The target is ribosome-binding factor A from Syntrophobacterales: MGGQRTERVADLIQKEVAYIIQRKVRDPRLVGITITAVRMSRDLKRATVFYCDTLGRHERSDIDAAFAKARTFIRRELAERVYLRYLPDLSFVYDDSFDYGEKIDLLLRKIHGNG

The starting design is an 88-residue minibinder: QSKGRSYLLFSQYLEGIMFTAYVRIEGDYAYLTFRAYNENGLVDKLIVKVRIDKKEPNAYRKLYRITYKLFKEFVKEVLKKKEEAKKQ

Computed backbone of the complex, before any changes:
């Protein structure tokens, strides 16, 4: 009962959020978004969704605004597609692993079982 | 026979296709699996084997960046094939 189930829930949310963004939200500011991780809190009440922008067509502040506008809708759509004991609160965080400078290593955390 | 766990790295939904990238680490190698699928099933799949220098302090960060580059190329190639198939 532990990290393996949490990881499977995170993987499911990752794929479903990628789908919802493109098929249900349909905001042009989010067209180039790739989801690069979902990190669940241990109690499964919070999910941090990490993203990057493959196309680079929009300013980061515009993308953040699009996610903020869509957050409640994405959460509701997720609830209809994924059965969870508690529907997690969603946060959207830019993945800076591909930017200049030192960044969080999300892959290392997944391999070590904390993701 | 016994394989390490696969970890989901990237997910992108585009033009009716779900694209995913997974990594599985075994010893000094990473096995990168790229999949493209829709409601009818698997559209395309690619497996790439990459050597990991675990003594390198940024080995996993470099792996993550290389995997992302290959993922973008896989997405581009799958969409190119889909467009070419429409012309047939």
């Amino acid at each position: 009962m532990g990290g393996q189930r949490t990881e499977r829930v995170a993987d499911l949310i990752q794929k479903e959020v990628a789908y919802i963004i493109q098929r249900k939200v349909r905001d042009p500011r989010l067209v180039g978004i790739t989801i690069t991780a979902v990190r669940m809190s241990r109690d499964l009440k919070r999910a941090t969704v990490f993203y990057c922008d493959t196309l680079g067509r929009h300013e980061r502040s515009d993308i953040d605004a699009a996610f903020a506008k869509a957050r409640t809708f994405i959460r509701r759509e997720l609830a209809e597609r994924v059965y969870l004991r508690y529907l997690p609160d969603l946060s959207f965080v830019y993945d800076d692993s591909f930017d200049y400078g030192e960044k969080i290593d999300l892959l290392l955390r997944k391999i070590h079982g904390n993701g | 026979q016994s394989k390490g766990r696969s970890y989901l790295l990237f997910s992108q939904y585009l033009e009716g296709i779900m694209f995913t990238a997974y990594v599985r680490i075994e010893g000094d190698y990473a096995y990168l699996t790229f999949r493209a699928y829709n409601e009818n099933g698997l559209v395309d799949k690619l497996i790439v084997k990459v050597r990991i220098d675990k003594k390198e302090p940024n080995a996993y960060r470099k792996l993550y960046r290389i995997t992302y580059k290959l993922f973008k190329e896989f997405v581009k190639e799958v969409l190119k094939k889909k467009e070419e198939a429409k012309k047939q």

The site spans a helical face of the target (Glu7 to Arg23), an exposed strand (Ile33 to Ala37), and patches around Thr54 and Phe98. The binder meets it mainly with its first two strands and a helix. All structures and outcomes here are computed, so each ranking reflects a prediction about the interface and no measurement of binding.

## Design 1

Problem: Binder Leu8 packs against target Asp11, Gln14 and Lys15, with a backbone hydrogen bond to Lys110. Val23 grazes target Leu107, and Arg65 contacts target Ser97 and Phe98. What do L8R, V23T and R65Q do?

Solution: The design ranks far worse than the start, and no reliable complex is predicted. Arginine beside target Lys15 may bring charge repulsion, but the three mutations cannot be separated.

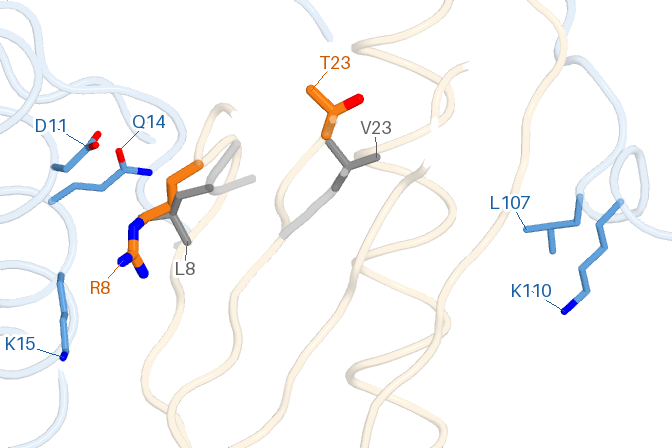
L8R and V23T near target Asp11, Gln14, Lys15 and Leu107, with old side chains gray, new ones orange and target residues blue. The close-ups each come from a single predicted structure, whose polar contacts are dashed; some don't hold up in repeat predictions, and the text doesn't count them.

## Design 2

Problem: Binder Gln12 hydrogen-bonds to target Thr34, which binder Phe71 brushes. How do Q12K and F71Y fare?

Solution: They rank far worse, leaving the binder's placement uncertain. Both alter the surroundings of Thr34, where tyrosine's extra hydroxyl might be hard to accommodate.

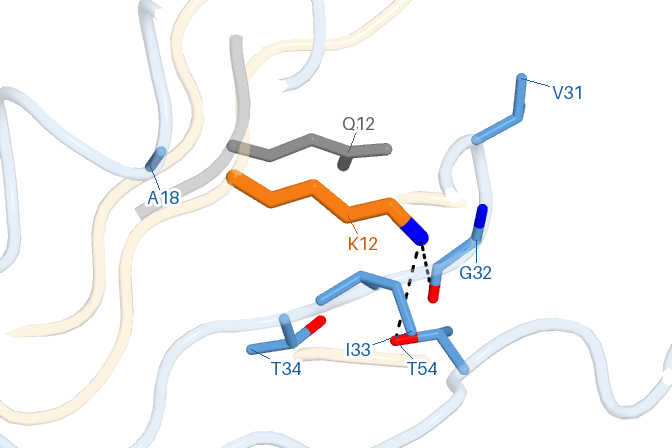
Q12K near target Ile33 and Thr34.

## Design 3

Problem: Binder Leu9 lightly touches target Gln14, Ile35 to Ala37, Leu107 and Lys110. Binder Arg65 bonds to the target's Ser97 backbone and rests on Phe98. What follows from L9R and R65K?

Solution: The ranking is far worse, with no dependable pose. A charge in Leu9's partly nonpolar surroundings is a plausible cost.

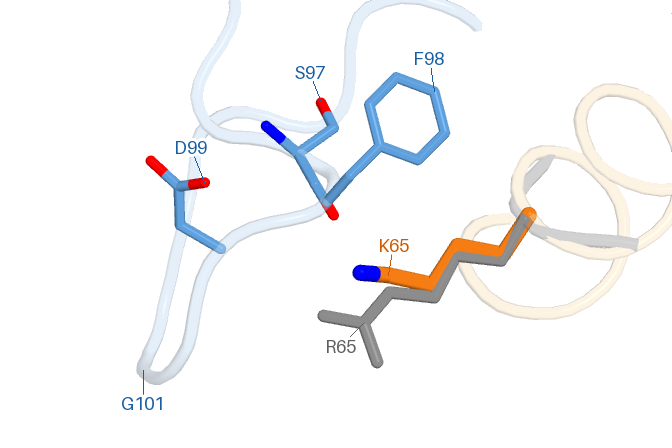
R65K overlaid on the earlier pose, near target Ser97 and Phe98.

## Design 4

Problem: Binder Tyr64 hydrogen-bonds to target Asp95 and packs against Ser97, Phe98 and Leu107. What if Y64R joins Q12K and F71Y, the pair beside target Thr34?

Solution: This also ranks far worse and docks unconvincingly. The pair already fares that way without Y64R, so little is learned about position 64.

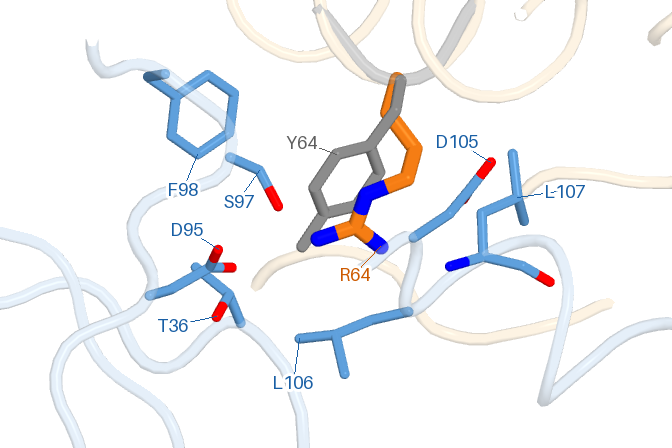
Y64R overlaid on the earlier pose, near target Asp95, Ser97 and Phe98.

## Design 5

Problem: On the binder's helix, Tyr60 leans on target Ile111, Arg61 skims target Gly101 to Lys103 and Asp105, and Arg65 meets target Ser97 and Phe98. How do Y60L, R61K and R65K compare?

Solution: Far worse is the result, and the model cannot place the binder with confidence. Charge is conserved, so altered packing or hydrogen bonding may be responsible.

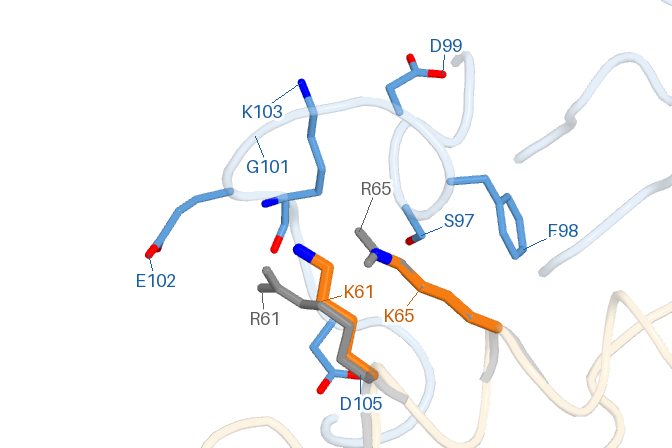
R61K and R65K overlaid on the earlier pose, near target Phe98 and Glu102.

## Design 6

Problem: Binder Leu9 lies loosely against the target's strand, and Tyr64 bonds to target Asp95. What happens with L9R and Y64R?

Solution: The design ranks worse, in a shifted pose. Arg64 forms a salt bridge with target Asp95, bonds to Ser97 and packs on Phe98, while Arg9 makes only glancing contact. Binder Tyr7 loses packing and Ser11 loses its bond to target Gln14, which may outweigh the new bridge.

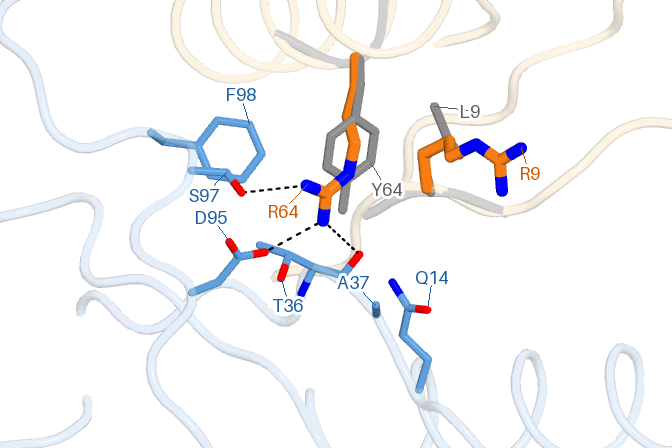
Y64R and L9R near target Gln14, Asp95 and Phe98, with the old binder overlaid on the new pose.

## Design 7

Problem: Binder Tyr13 lies against target Tyr19, Gln22 and Arg23, while Tyr22 and Tyr37 graze target Lys15. What do Y13L, Y22F and Y37D bring?

Solution: They rank far worse, without a trustworthy pose. Losing the broad ring at position 13 is a likely cause, though it is not tested alone.

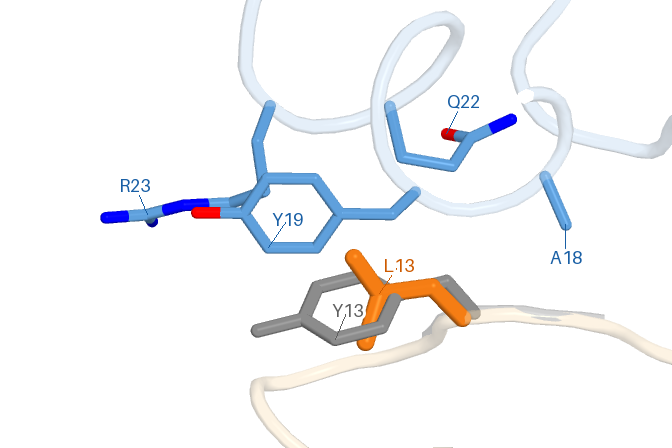
Y13L overlaid on the earlier pose, near target Tyr19, Gln22 and Arg23.

## Design 8

Problem: Binder Tyr64 contacts target Asp95, Ser97, Phe98 and Leu107, while Lys69 has no stable partner. How do Y64R and K69R fare?

Solution: This design ranks better than the start and becomes the running best. Arg64 pairs with target Asp95, bonds to the Thr36 backbone and packs on Phe98. Arg69 just reaches target Gly101, Glu102 and Ile104. The pose shifts, bringing binder Tyr31 and Ile47 against target Ile111 as Arg5 and Tyr7 lose packing.

Arginine plausibly suits position 64 because its tip complements an acid while its stem covers a ring. Design 6 shares Y64R, so the accompanying mutation evidently matters.

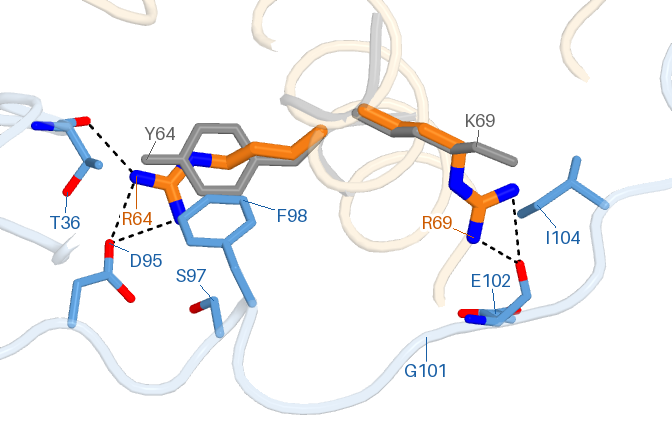
Y64R and K69R near target Asp95, Phe98 and Glu102, with the old binder overlaid on the new pose.

## Design 9

Problem: Binder Leu42 has no lasting target contact, and Leu46 packs against target Lys110. What comes of L42I and L46E?

Solution: They rank worse than the running best. Glu46 makes a salt bridge with Lys110 and Ile42 stays out of contact, but binder Ile47 loses target Ile111 and Phe10 loses target Thr34. An exposed ion pair may not repay those losses.

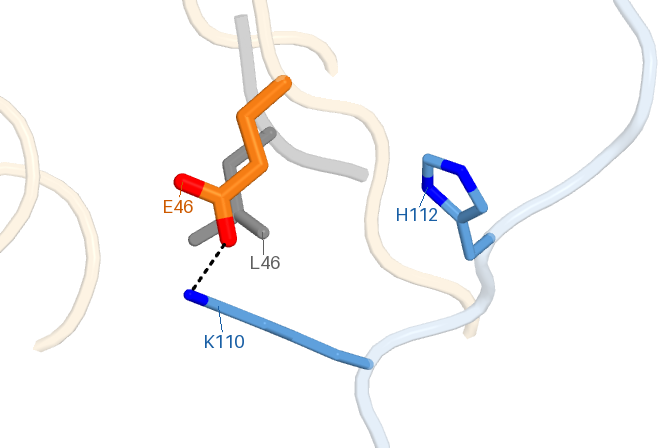
L46E near target Lys110 and His112.

## Design 10

Problem: Binder Arg5 forms a salt bridge with target Glu7. Ile47 and Lys49 pack and pair backbones with target Ile111 and Arg109, respectively, putting two positive charges close together. What do R5N, I47M and K49Y do?

Solution: The design ranks far worse. None of the new residues holds a contact, and binder Arg65 loses its bridge to target Glu102. Any relief of repulsion seems small beside the lost pairings.

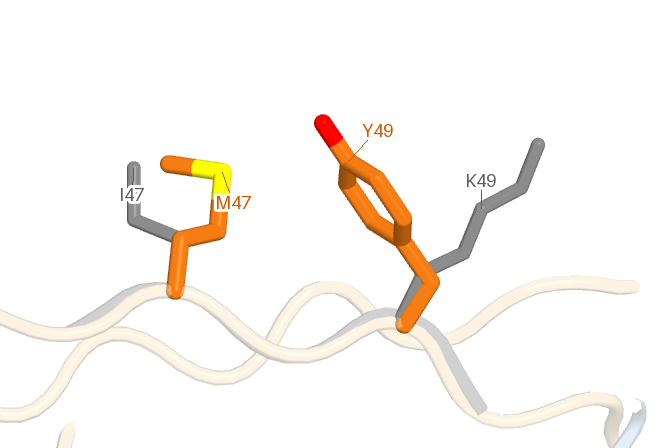
K49Y and I47M, with the old binder overlaid on the new pose and no target residue close enough to draw.

## Design 11

Problem: Binder Ser11 packs against target Gln14 and Lys15 and pairs backbones with Ile35. Binder Arg65 now bonds to the target's Tyr100 backbone and bridges to Glu102. How do S11A and R65K compare?

Solution: Ranking better, they give the next running best. Ala11 keeps serine's contacts, while Lys65 only brushes target Ser97, Phe98, Tyr100 and Ile104. Binder Gln12 gains packing on target Thr34, Tyr31 leaves target Ile111, and Lys49 escapes the repulsion from target Arg109. Alanine may suit a snug spot where the hydroxyl no longer has a partner, but neither mutation is isolated.

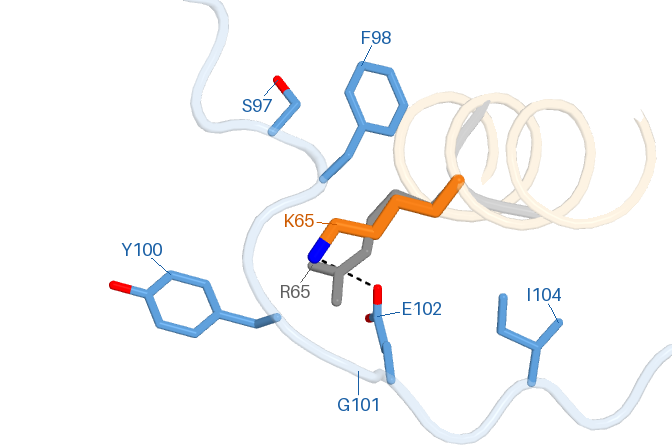
R65K near target Phe98, Tyr100 and Glu102.

## Design 12

Problem: Binder Arg5 pairs with target Glu7, and Leu8 covers target Asp11, Gln14 and Lys15. What about R5E and L8I?

Solution: The pair ranks far worse. Glu5 has no steady contact, and Ile8 misses Gln14. Reversing the charge probably repels Glu7, and isoleucine's earlier branching may fit the helix less well.

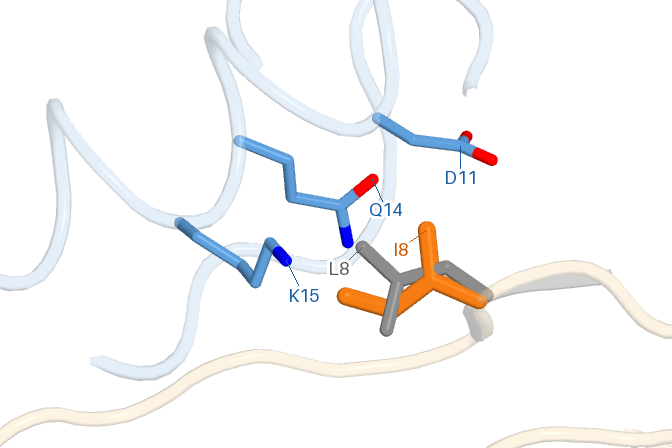
L8I near target Asp11, Gln14 and Lys15.

## Design 13

Problem: Binder Leu14 and Lys76 have no regular target contact, and Tyr37 only grazes target Lys15. What follows from L14A, Y37K and K76L?

Solution: The design ranks better and takes over as the running best. None of the new residues steadily touches the target. Binder Tyr68 trades its hydrogen bond to target Thr54 for packing, and Phe71 settles onto target Thr34 as Gln12 loses packing there. The effect is presumably indirect, and the contacts do not establish its cause.

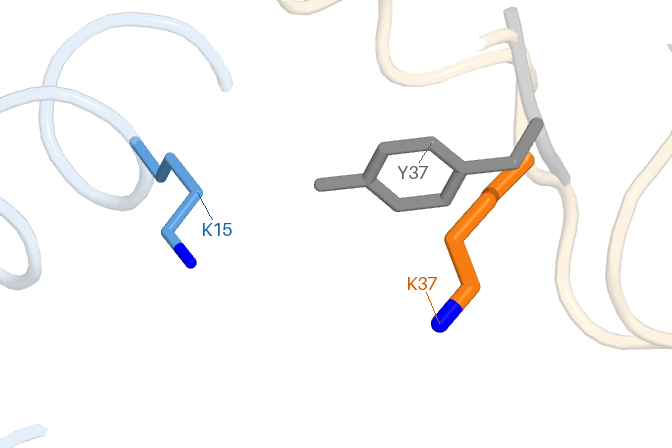
Y37K near target Lys15.

## Design 14

Problem: Binder Ser2 makes no consistent contact, and Gln12 hydrogen-bonds to target Thr34. How do S2K and Q12K fare?

Solution: The ranking is about the same, so the running best stays. Lys2 remains free, while Lys12 bonds to the backbone of target Val31 and Ile33 and packs on Thr34, which binder Phe10 leaves. Lysine's tolerance here casts suspicion on F71Y in designs 2 and 4, although the background differs.

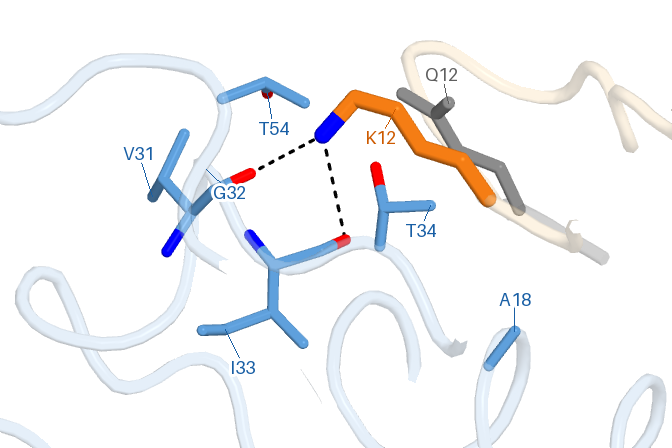
Q12K near target Val31, Ile33 and Thr34.

## Design 15

Problem: Binder Gln12 bonds to target Thr34, and Tyr13 rests on target Tyr19, Gln22 and Arg23. What do Q12E and Y13F change?

Solution: The design ranks roughly level and is not carried forward. Glu12 keeps the bond and adds packing on target Ile33, while Phe13 retains tyrosine's partners. The ring appears to matter more than its hydroxyl.

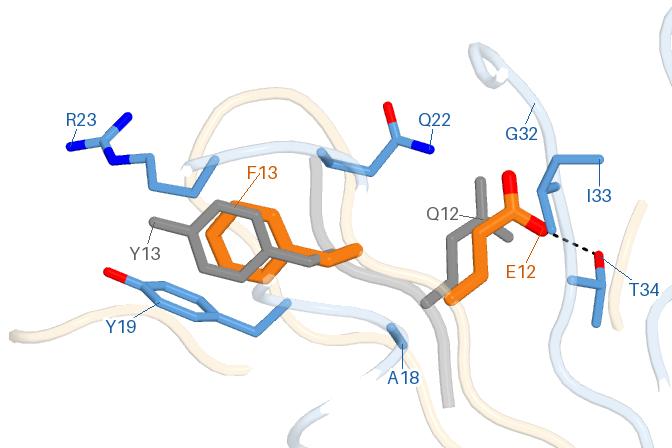
Y13F and Q12E near target Tyr19, Arg23 and Thr34.

## Design 16

Problem: Binder Leu9 now makes a backbone bond to target Gln14, Leu46 has no steady partner, and Phe71 packs on target Thr34. What happens with L9R, L46K and F71Y?

Solution: They rank far worse. Arg9 keeps the backbone bond, Lys46 finds no partner, and Tyr71 adds a hydrogen bond to Thr34. However, binder Arg5, Ala11 and Met18 lose contacts with target Glu7, Gln14 and Lys15, respectively, suggesting a loosened hold on the target's helix.

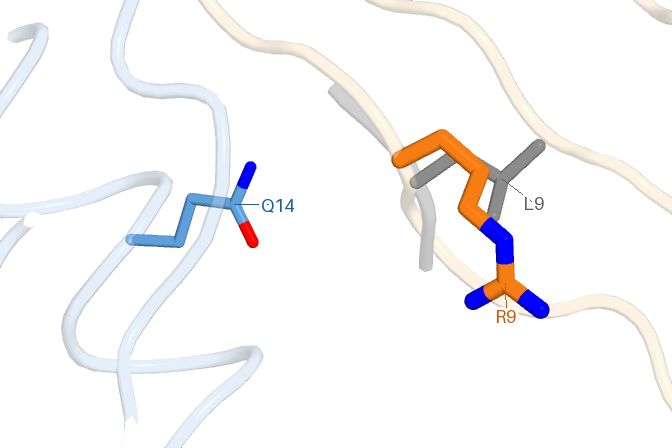
L9R near target Gln14.

## The overall best

Design 13 is the overall best, ranking far better than the start with a confidently predicted interface. It carries S11A, L14A, Y37K, Y64R, R65K, K69R and K76L.

Its sequence is: QSKGRSYLLFAQYAEGIMFTAYVRIEGDYAYLTFRAKNENGLVDKLIVKVRIDKKEPNAYRKLRKITYRLFKEFVLEVLKKKEEAKKQ

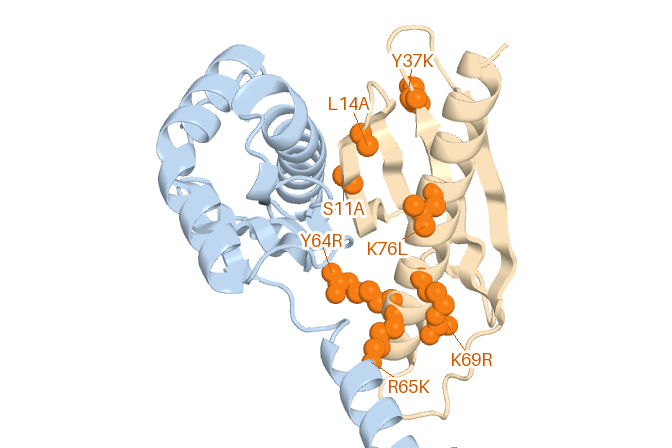
The final complex, with the target pale blue, the binder pale orange and the changed side chains as orange spheres.

## What this target wants

Along the target's helix, the predictions favor a positive binder residue at position 5 for Glu7, leucines at 8 and 9, an aromatic ring at 13, and Met18 and Thr20 packing on Lys15. At the target's strand, they favor a small residue at binder position 11, pairing backbones with Ile35, and a long polar side chain at 12, where either charge is tolerated.

Around target Thr34, Thr54 and Phe98, the favored design packs binder Phe10, Tyr68, Phe71 and Lys72, with Arg64 reaching target Asp95.

The predictions disfavor arginine at binder position 9, tyrosine at 71, and replacing Arg5 or Leu8, though all these mutations are tested only in combinations. A new salt bridge or hydrogen bond does not ensure a better ranking when contacts elsewhere are lost.